# Side-chain replacements in a minibinder for inosine/xanthosine triphosphatase

The target is inosine/xanthosine triphosphatase from Pseudovibrio.

Target sequence: MKICVASQNPVKIAAAREAFEKVFPESVCDVVALAAPSGVPDQPLGDNETLLGAQNRADYAQGEAQDCDFWVSLEGGIDVVGEQYFTFAWFVIQAADGRISRTRSMTLPLPGKVMQLVREGIELGYAFDQLYELKNSKHSDGAFGIITEGLHTRKSVYFDSLCCALMPFKNTVFQENI

Starting binder: SENLTPEERYERARAARKSMREGYQEYKRLAEAGELTEEQQAERYAALKEQMAEMTEKGYDDYDNF

Here is the predicted structure of the unmutated complex.
């Protein structure tokens, strides 16, 4: 089984490998990675823009690495529900047979100071670095690691979300009710 | 790494990602509109690949906005 990850980020690559190995334990997983453009603003707003970014990365990766069974992407975004701001990511998995699965991660509430910087045009990751960088964590922890005090990490959220996104390719209930 | 401050590195990475985004959006628009020959599509796509490879080498393609 050959899997292309549409990112060179080691955390995303590791989470994808682990999710595929967990869901398909009988398969040998060969993971390749490449950087892919999103075609959307650096800080996507709302589901449609964020999902389009993830989809564009997956499409680019499929065009570049045609000899794969799966292409995997994710894009982080910001949602506004009422007067509250949240972060999340969309995940896209494309199969060589033309099937596509999409899932959204769990949602994290954002502090007001973070949102003030984001409204000024500062990316979420950099905003966190400016406000909280000296606490105890590296960039690898991300917004989830910092805000949840380690209850969730970027890698654990990526892994859980990818396991969900893989279910249409594993669980035959998705083939019922044609 | 050219001994940039964190702010200088952030601004350079952001500018590079913006340039890549705009080039990719234009490529898709022209291709979907049927305004590129196959040769023109291949040339533009190759240029985007080189730009993407340069960004990756500099570490500017890390989109950890999550």
């Amino acid at each position: 089984m050959k899997i292309c990850v549409a990112s060179q980020n080691p955390v995303k690559i590791a989470a994808a490998r682990e999710a595929f190995e967990k869901v398909f334990p009988e398969s040998v997983c060969d993971v390749v990675a490449l950087a892919a453009p999103s075609g959307v603003p650096d800080q996507p707003l709302g589901d449609n823009e964020t999902l389009l970014g993830a989809q564009n990365r997956a499409d680019y990766a499929q065009g570049e690495a045609q000899d794969c069974d799966f292409w995997v992407s994710l894009e982080g975004g910001i949602d506004v529900v009422g007067e509250q701001y949240f972060t999340f990511a969309w995940f896209v998995i494309q199969a060589a047979d033309g099937r596509i699965s999409r899932t959204r991660s769990m949602t994290l509430p954002l502090p007001g100071k973070v949102m003030q910087l984001v409204r000024e045009g500062i990316e979420l990751g950099y905003a966190f670095d400016q406000l909280y960088e000296l606490k105890n964590s590296k960039h690898s922890d991300g917004a989830f690691g910092i805000i949840t005090e380690g209850l969730h990490t970027r890698k654990s959220v990526y892994f859980d979300s990818l396991c969900c996104a893989l279910m249409p390719f594993k669980n035959t209930v998705f083939q019922e009710n044609i | 790494s050219e001994n940039l401050t964190p702010e200088e590195r952030y601004e350079r990475a952001r500018a590079a990602r913006k340039s890549m985004r705009e080039g990719y959006q234009e490529y898709k628009r022209l291709a979907e509109a049927g305004e590129l020959t196959e040769e023109q599509q291949a040339e533009r796509y190759a240029a985007l690949k080189e730009q993407m490879a340069e960004m990756t080498e500099k570490g500017y393609d890390d989109y950890d906005n999550f």

All structures and binding effects here are computed predictions; none is measured.

## Glutamate 7 to proline, arginine 21 to lysine

In the binder's first helix, Glu7 grazes target Tyr126, while Arg21 lies along target Gly39–Pro41 and pairs with Asp42. What does replacing both do?

The variant ranks far worse than the starting design, which remains the incumbent, the best so far. Its placement is uncertain; proline may distort the helix, and lysine may fit less well.

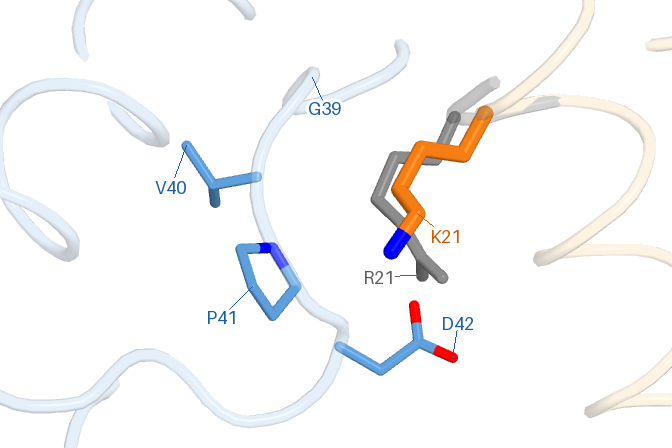
Arginine 21 (gray) to lysine (orange), with target Gly39–Asp42 in blue. These views use one predicted model apiece and draw its polar contacts as dashes; only those that persist from model to model count as bonds in the text.

## Arginine 14 to lysine, lysine 28 to arginine, leucine 48 to tyrosine, phenylalanine 66 to leucine

Binder Arg14 and Lys28 hydrogen-bond to target Gly121 and Asn56; Leu48 has no regular partner. The binder's terminal Phe66 nestles among target Phe88, Phe144 and Tyr158. Do these replacements help?

Predicted binding is weaker, with no reliable pose. Leucine may underfill the aromatic pocket, though its effect is not isolated.

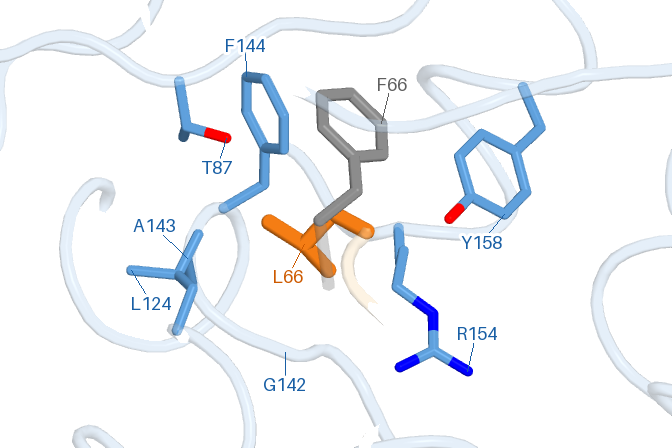
Phenylalanine 66 to leucine, with target Phe144 and Tyr158.

## Tyrosine 24 to glutamine, aspartate 64 to arginine

Binder Tyr24 rests against target Pro37 and Tyr60, and Asp64, in the binder's tail, pairs with target Lys12 and Arg154. How does changing them fare?

It ranks far worse and yields no dependable complex. Lost ring packing and charge repulsion are plausible causes.

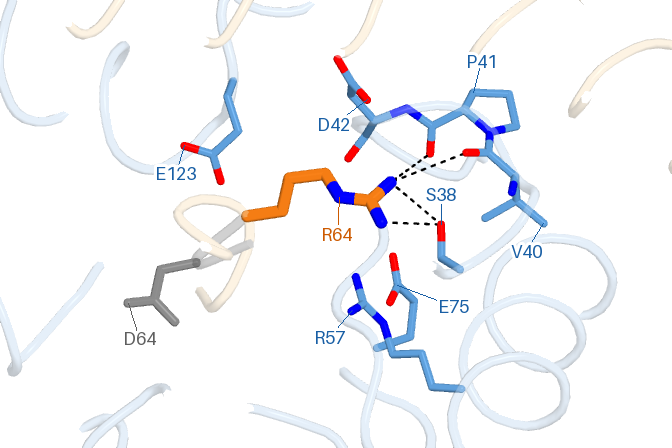
Aspartate 64 to arginine, with target Asp42, Arg57 and Glu75.

## Arginine 21 to lysine, aspartate 61 to isoleucine

Binder Arg21 pairs with target Asp42, while the tail's Asp61 skims target Gln8 and Ala35. What happens when both change?

The variant underperforms in silico, its position unresolved. A second setback involving Lys21 suggests, without proving, that arginine's broad charged tip matters.

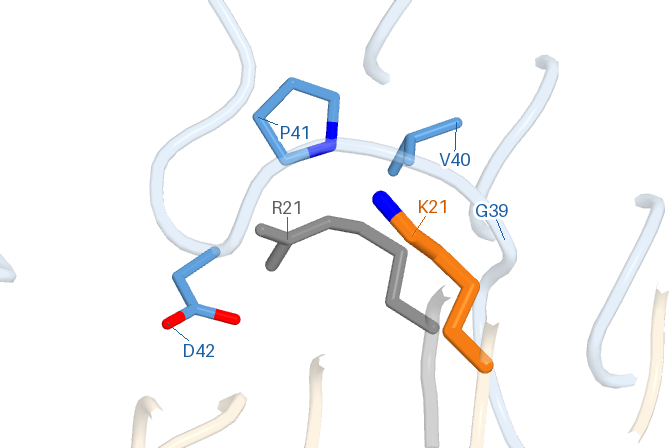
Arginine 21 to lysine, with target Gly39–Asp42.

## Arginine 17 to threonine, leucine 48 to methionine

Binder Arg17 forms salt bridges with target Asp42 and Glu123; second-helix Leu48 lacks a steady partner. What follows from replacing them?

This is predicted to be damaging. No clear pose emerges, but short, neutral threonine presumably cannot bridge those acids.

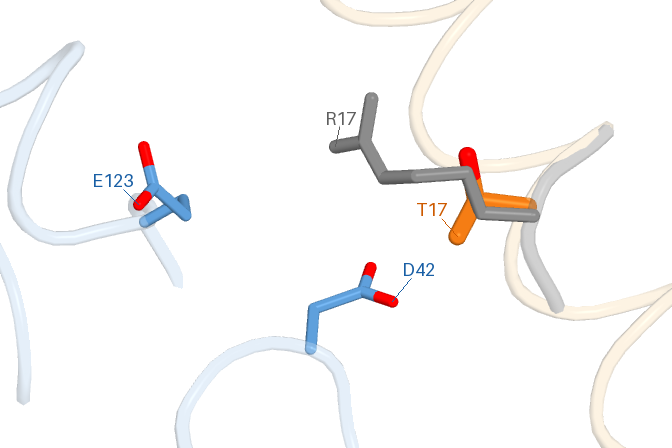
Arginine 17 to threonine, with target Asp42 and Glu123.

## Arginine 14 to lysine, tyrosine 45 to glutamine

Binder Arg14 bonds to target Gly121's backbone. Second-helix Tyr45 leans on target Tyr60 and hydrogen-bonds to Glu64. How do smaller residues fare?

The variant ranks far better and becomes the incumbent. Lys14 only brushes the target, Gln45 disengages, and binder Leu48 now meets target Tyr60. Removing the ring may let the helix settle, but the contacts, mostly losses, do not explain the gain.

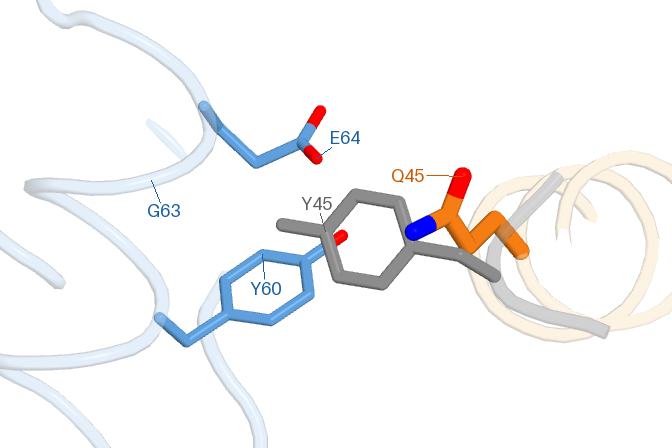
Tyrosine 45 to glutamine, with target Tyr60 and Glu64.

## Lysine 49 to arginine, tyrosine 63 to proline

Binder Lys49 pairs with target Glu64, and the tail's Tyr63 touches target Tyr126. What do arginine and proline bring?

Predicted binding is stronger, and both are kept. Arg49 adds packing to its salt bridge, while Pro63 meets target Asp42 and Glu123. Proline may steady the tail, though either replacement could be responsible.

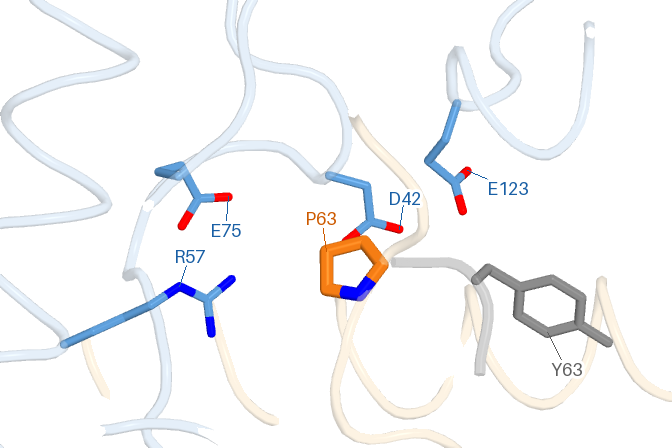
Tyrosine 63 to proline, with target Asp42 and Glu123, the old binder overlaid on the new pose.

## Arginine 21 to histidine, arginine 49 to tryptophan, aspartate 62 to asparagine, phenylalanine 66 to isoleucine

Binder Arg21, Arg49 and Asp62 pair with target Asp42, Glu64 and Lys12, respectively, while Phe66 fills the pocket. What if all change?

The result ranks far worse and cannot be placed reliably, perhaps because the charge pairing is lost.

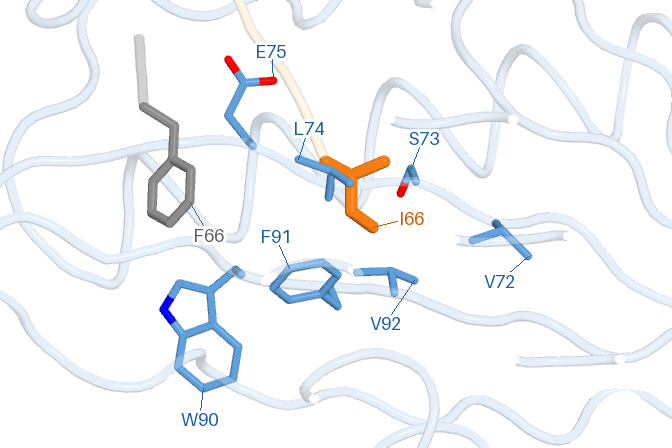
Phenylalanine 66 to isoleucine, overlaid on the earlier pose, with target Leu74 and Trp90.

## Glutamine 25 to valine, glutamine 40 to glutamate

Binder Gln25 hydrogen-bonds to target Gly39's backbone; binder Gln40 makes no lasting contact. Does replacing them matter?

The variant ranks worse. Val25 touches Gly39 without that bond, binder Arg17 loses target Glu123, and the tail's contacts shift. Any of these might contribute.

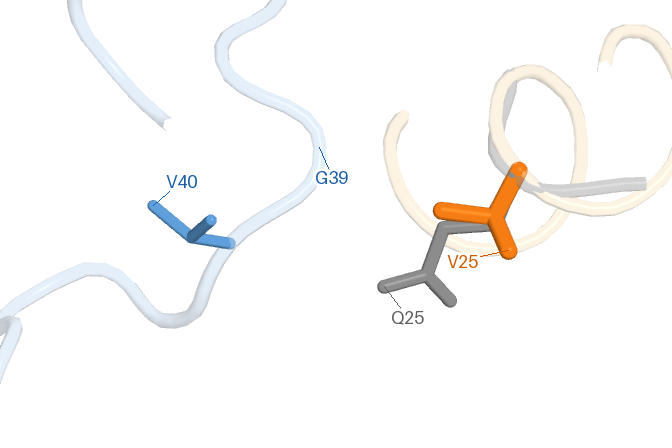
Glutamine 25 to valine, with target Gly39 and Val40.

## Tyrosine 10 to phenylalanine, leucine 48 to phenylalanine

Binder Tyr10 hydrogen-bonds to target Glu123 and lies against Ile122 and Tyr126; binder Leu48 now just grazes target Tyr60. How does phenylalanine do at both?

Predicted binding is much weaker. Phe10 keeps the packing without the hydrogen bonds, and Phe48 gains nothing, so the missing hydroxyl is a likely factor.

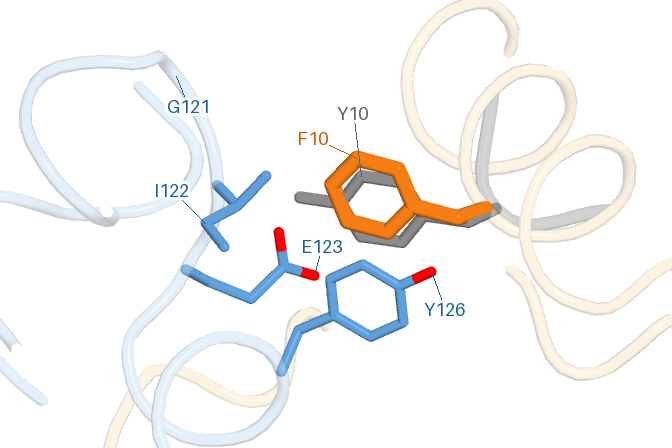
Tyrosine 10 to phenylalanine, with target Glu123 and Tyr126.

## Glutamate 7 to arginine, methionine 52 to lysine

Binder Glu7 skims target Tyr126, and second-helix Met52 covers target Ala35–Pro37. What do positive charges do here?

They are predicted to be very damaging, leaving the pose uncertain. Lysine's charge probably suits that nonpolar patch poorly.

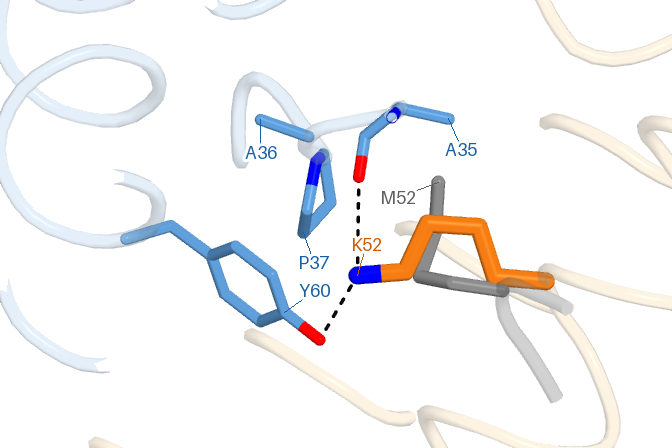
Methionine 52 to lysine, with target Ala35–Pro37.

## Lysine 14 to histidine, glutamine 25 to glycine, arginine 49 to valine, methionine 52 to leucine

These binder residues meet target Gly121, Gly39, Glu64 and Ala35–Pro37, respectively. How does the combination rank?

It ranks far worse. Leu52 still packs, reaching target Tyr60, but His14 and Val49 make only glancing contact and Gly25 none that lasts. The lost polar bonds may outweigh new ones elsewhere.

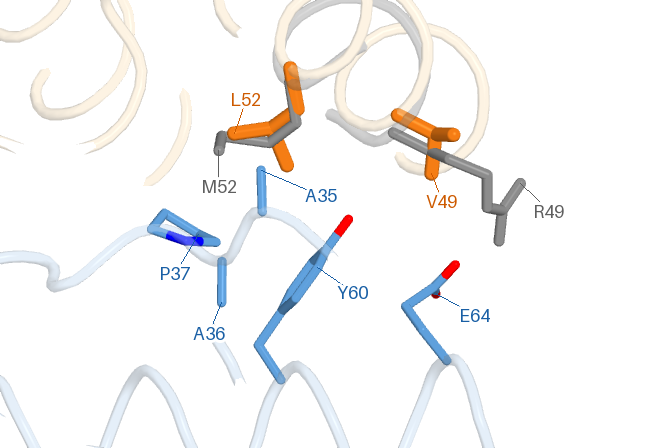
Methionine 52 to leucine and arginine 49 to valine, with target Pro37, Tyr60 and Glu64.

## Tyrosine 10 to proline, arginine 17 to lysine, tyrosine 24 to lysine, aspartate 62 to glutamate

Binder Tyr10 and Arg17 engage target Glu123, Tyr24 meets target Pro37 and Asn56, and Asp62 bonds to target Asn9 and Lys12. What is the effect?

The variant underperforms badly in silico, without a trustworthy pose. Lost rings and a proline within the helix are plausible causes.

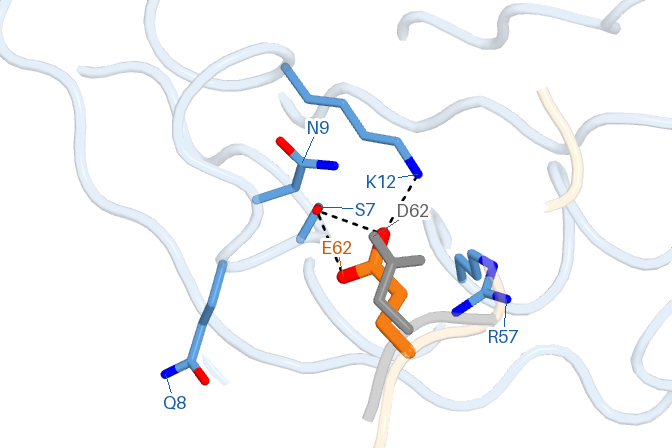
Aspartate 62 to glutamate, with target Asn9 and Lys12.

## Proline 6 to arginine, arginine 17 to leucine, glutamine 25 to glutamate, asparagine 65 to histidine

Binder Pro6 brushes target Tyr126, Arg17 and Gln25 engage target Asp42 and Gly39, and Asn65 hydrogen-bonds to target Asp42, Glu75 and Gly76. What follows?

Predicted binding is far weaker and the geometry unresolved. Leucine cannot form salt bridges, and histidine may crowd the tail.

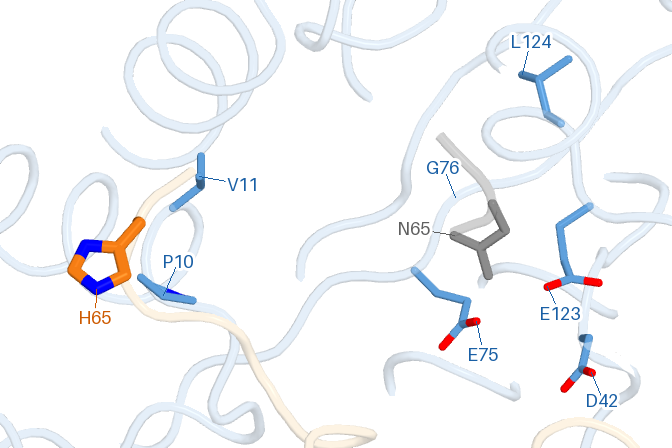
Asparagine 65 to histidine, overlaid on the earlier pose, with target Asp42, Glu75 and Gly76.

## Tyrosine 10 to phenylalanine, arginine 49 to methionine

Binder Tyr10 and Arg49 make polar bonds to target Glu123 and Glu64. How do nonpolar counterparts compare?

The variant ranks worse. Both retain their packing but lose those bonds, suggesting that shape alone is insufficient at one or both sites.

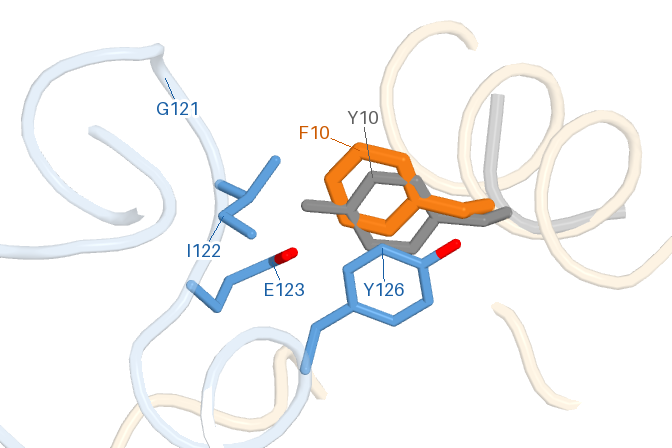
Tyrosine 10 to phenylalanine, with target Ile122, Glu123 and Tyr126.

## Arginine 17 to asparagine, aspartate 62 to threonine

Binder Arg17 pairs with target Asp42 and Glu123, and binder Asp62 with target Lys12. What does neutralizing them do?

It is predicted to be highly damaging. No firm placement emerges, possibly because these salt bridges anchor helix and tail.

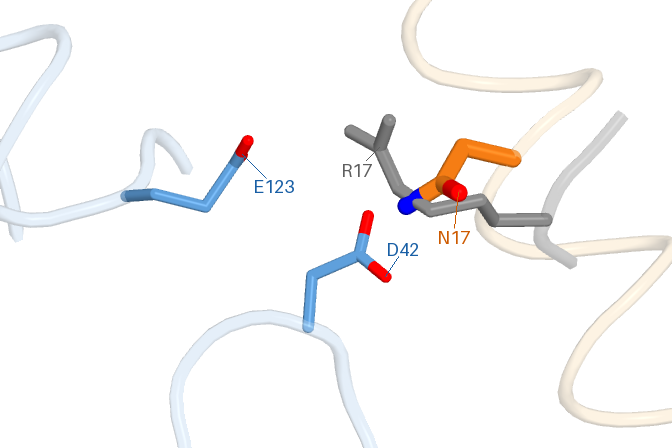
Arginine 17 to asparagine, overlaid on the earlier pose, with target Asp42 and Glu123.

## Asparagine 65 to aspartate, phenylalanine 66 to leucine

Binder Asn65 bonds to target Asp42, Glu75 and Gly76 beside the pocket holding Phe66. How does this new ending fare?

It underperforms in silico. Leu66 occupies the pocket, and Asp65 gains target Lys12 but loses Asp42 and Glu75. The new contacts may not repay the lost bonds and ring.

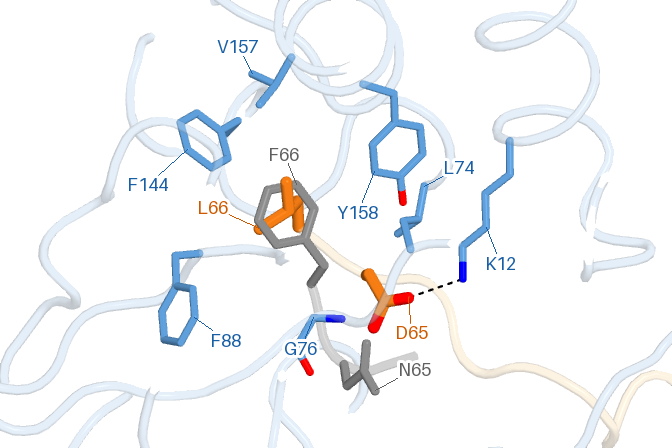
Phenylalanine 66 to leucine and asparagine 65 to aspartate, with target Lys12, Phe88 and Phe144.

## Glutamate 11 to alanine, arginine 12 to glutamate, glutamine 25 to valine, threonine 56 to valine

Binder Glu11 and Arg12 lack steady target partners, while Gln25 and Thr56 touch target Gly39 and Ala35. What do these replacements do?

The variant outperforms the incumbent in silico and succeeds it. Val25 stays against Gly39, and Val56 makes only faint contact. Binder Lys14 and Lys28 gain salt bridges to target Glu123 and Asp59, so the benefit may be indirect. Val25 also appeared in a losing variant, leaving its role unclear.

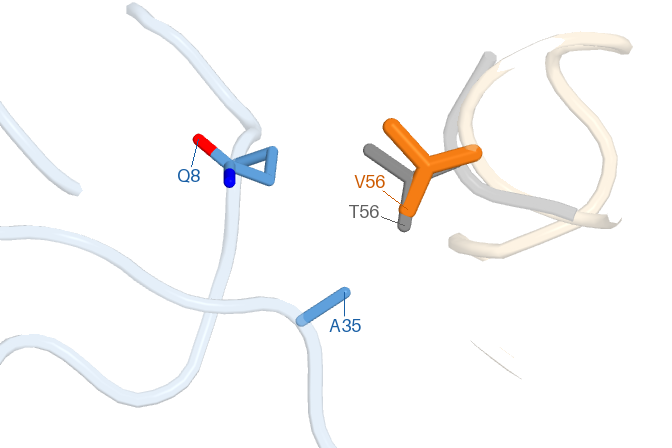
Threonine 56 to valine, with target Gln8 and Ala35.

## The final design and what the target favors

This last incumbent is the overall best, ranking far better than the start with a confidently modelled interface. It carries Ala11, Glu12, Lys14, Val25, Gln45, Arg49, Val56 and Pro63.

Final binder: SENLTPEERYAEAKAARKSMREGYVEYKRLAEAGELTEEQQAERQAALREQMAEMVEKGYDDPDNF

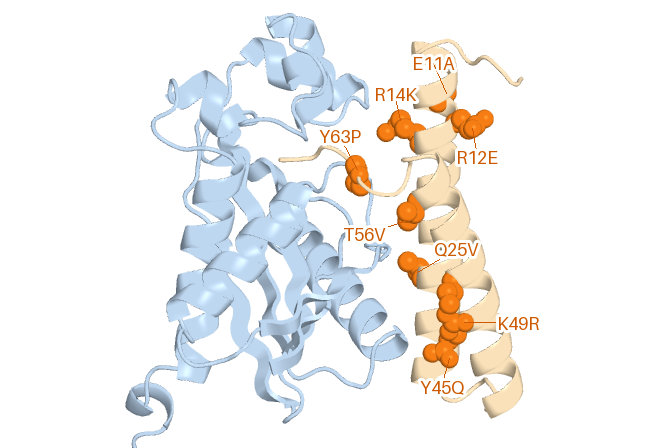
The final complex, with the target pale blue, the binder pale orange and side chains changed from the start as orange spheres.

On the binder's first helix, the predictions favor Arg17 and Arg21 facing the target's acidic Asp42–Glu123 patch, a hydroxyl-bearing ring at 10, and Tyr24 against target Pro37. On the second, they favor arginine at 49 for target Glu64 and nonpolar Met52 over target Ala35–Pro37. In the tail, they favor aspartates at 62 and 64 for target Lys12 and Arg154, a neutral amide at 65, and Phe66 in the aromatic pocket. Lys14 with Gln45, and Pro63 with Arg49, are predicted to be advantageous as pairs.

Because replacements always come in groups, each single-position preference is an inference. Overall, the predictions argue against removing or reversing the paired charges, putting charge at 52, shrinking Phe66, or introducing proline at 7 or 10.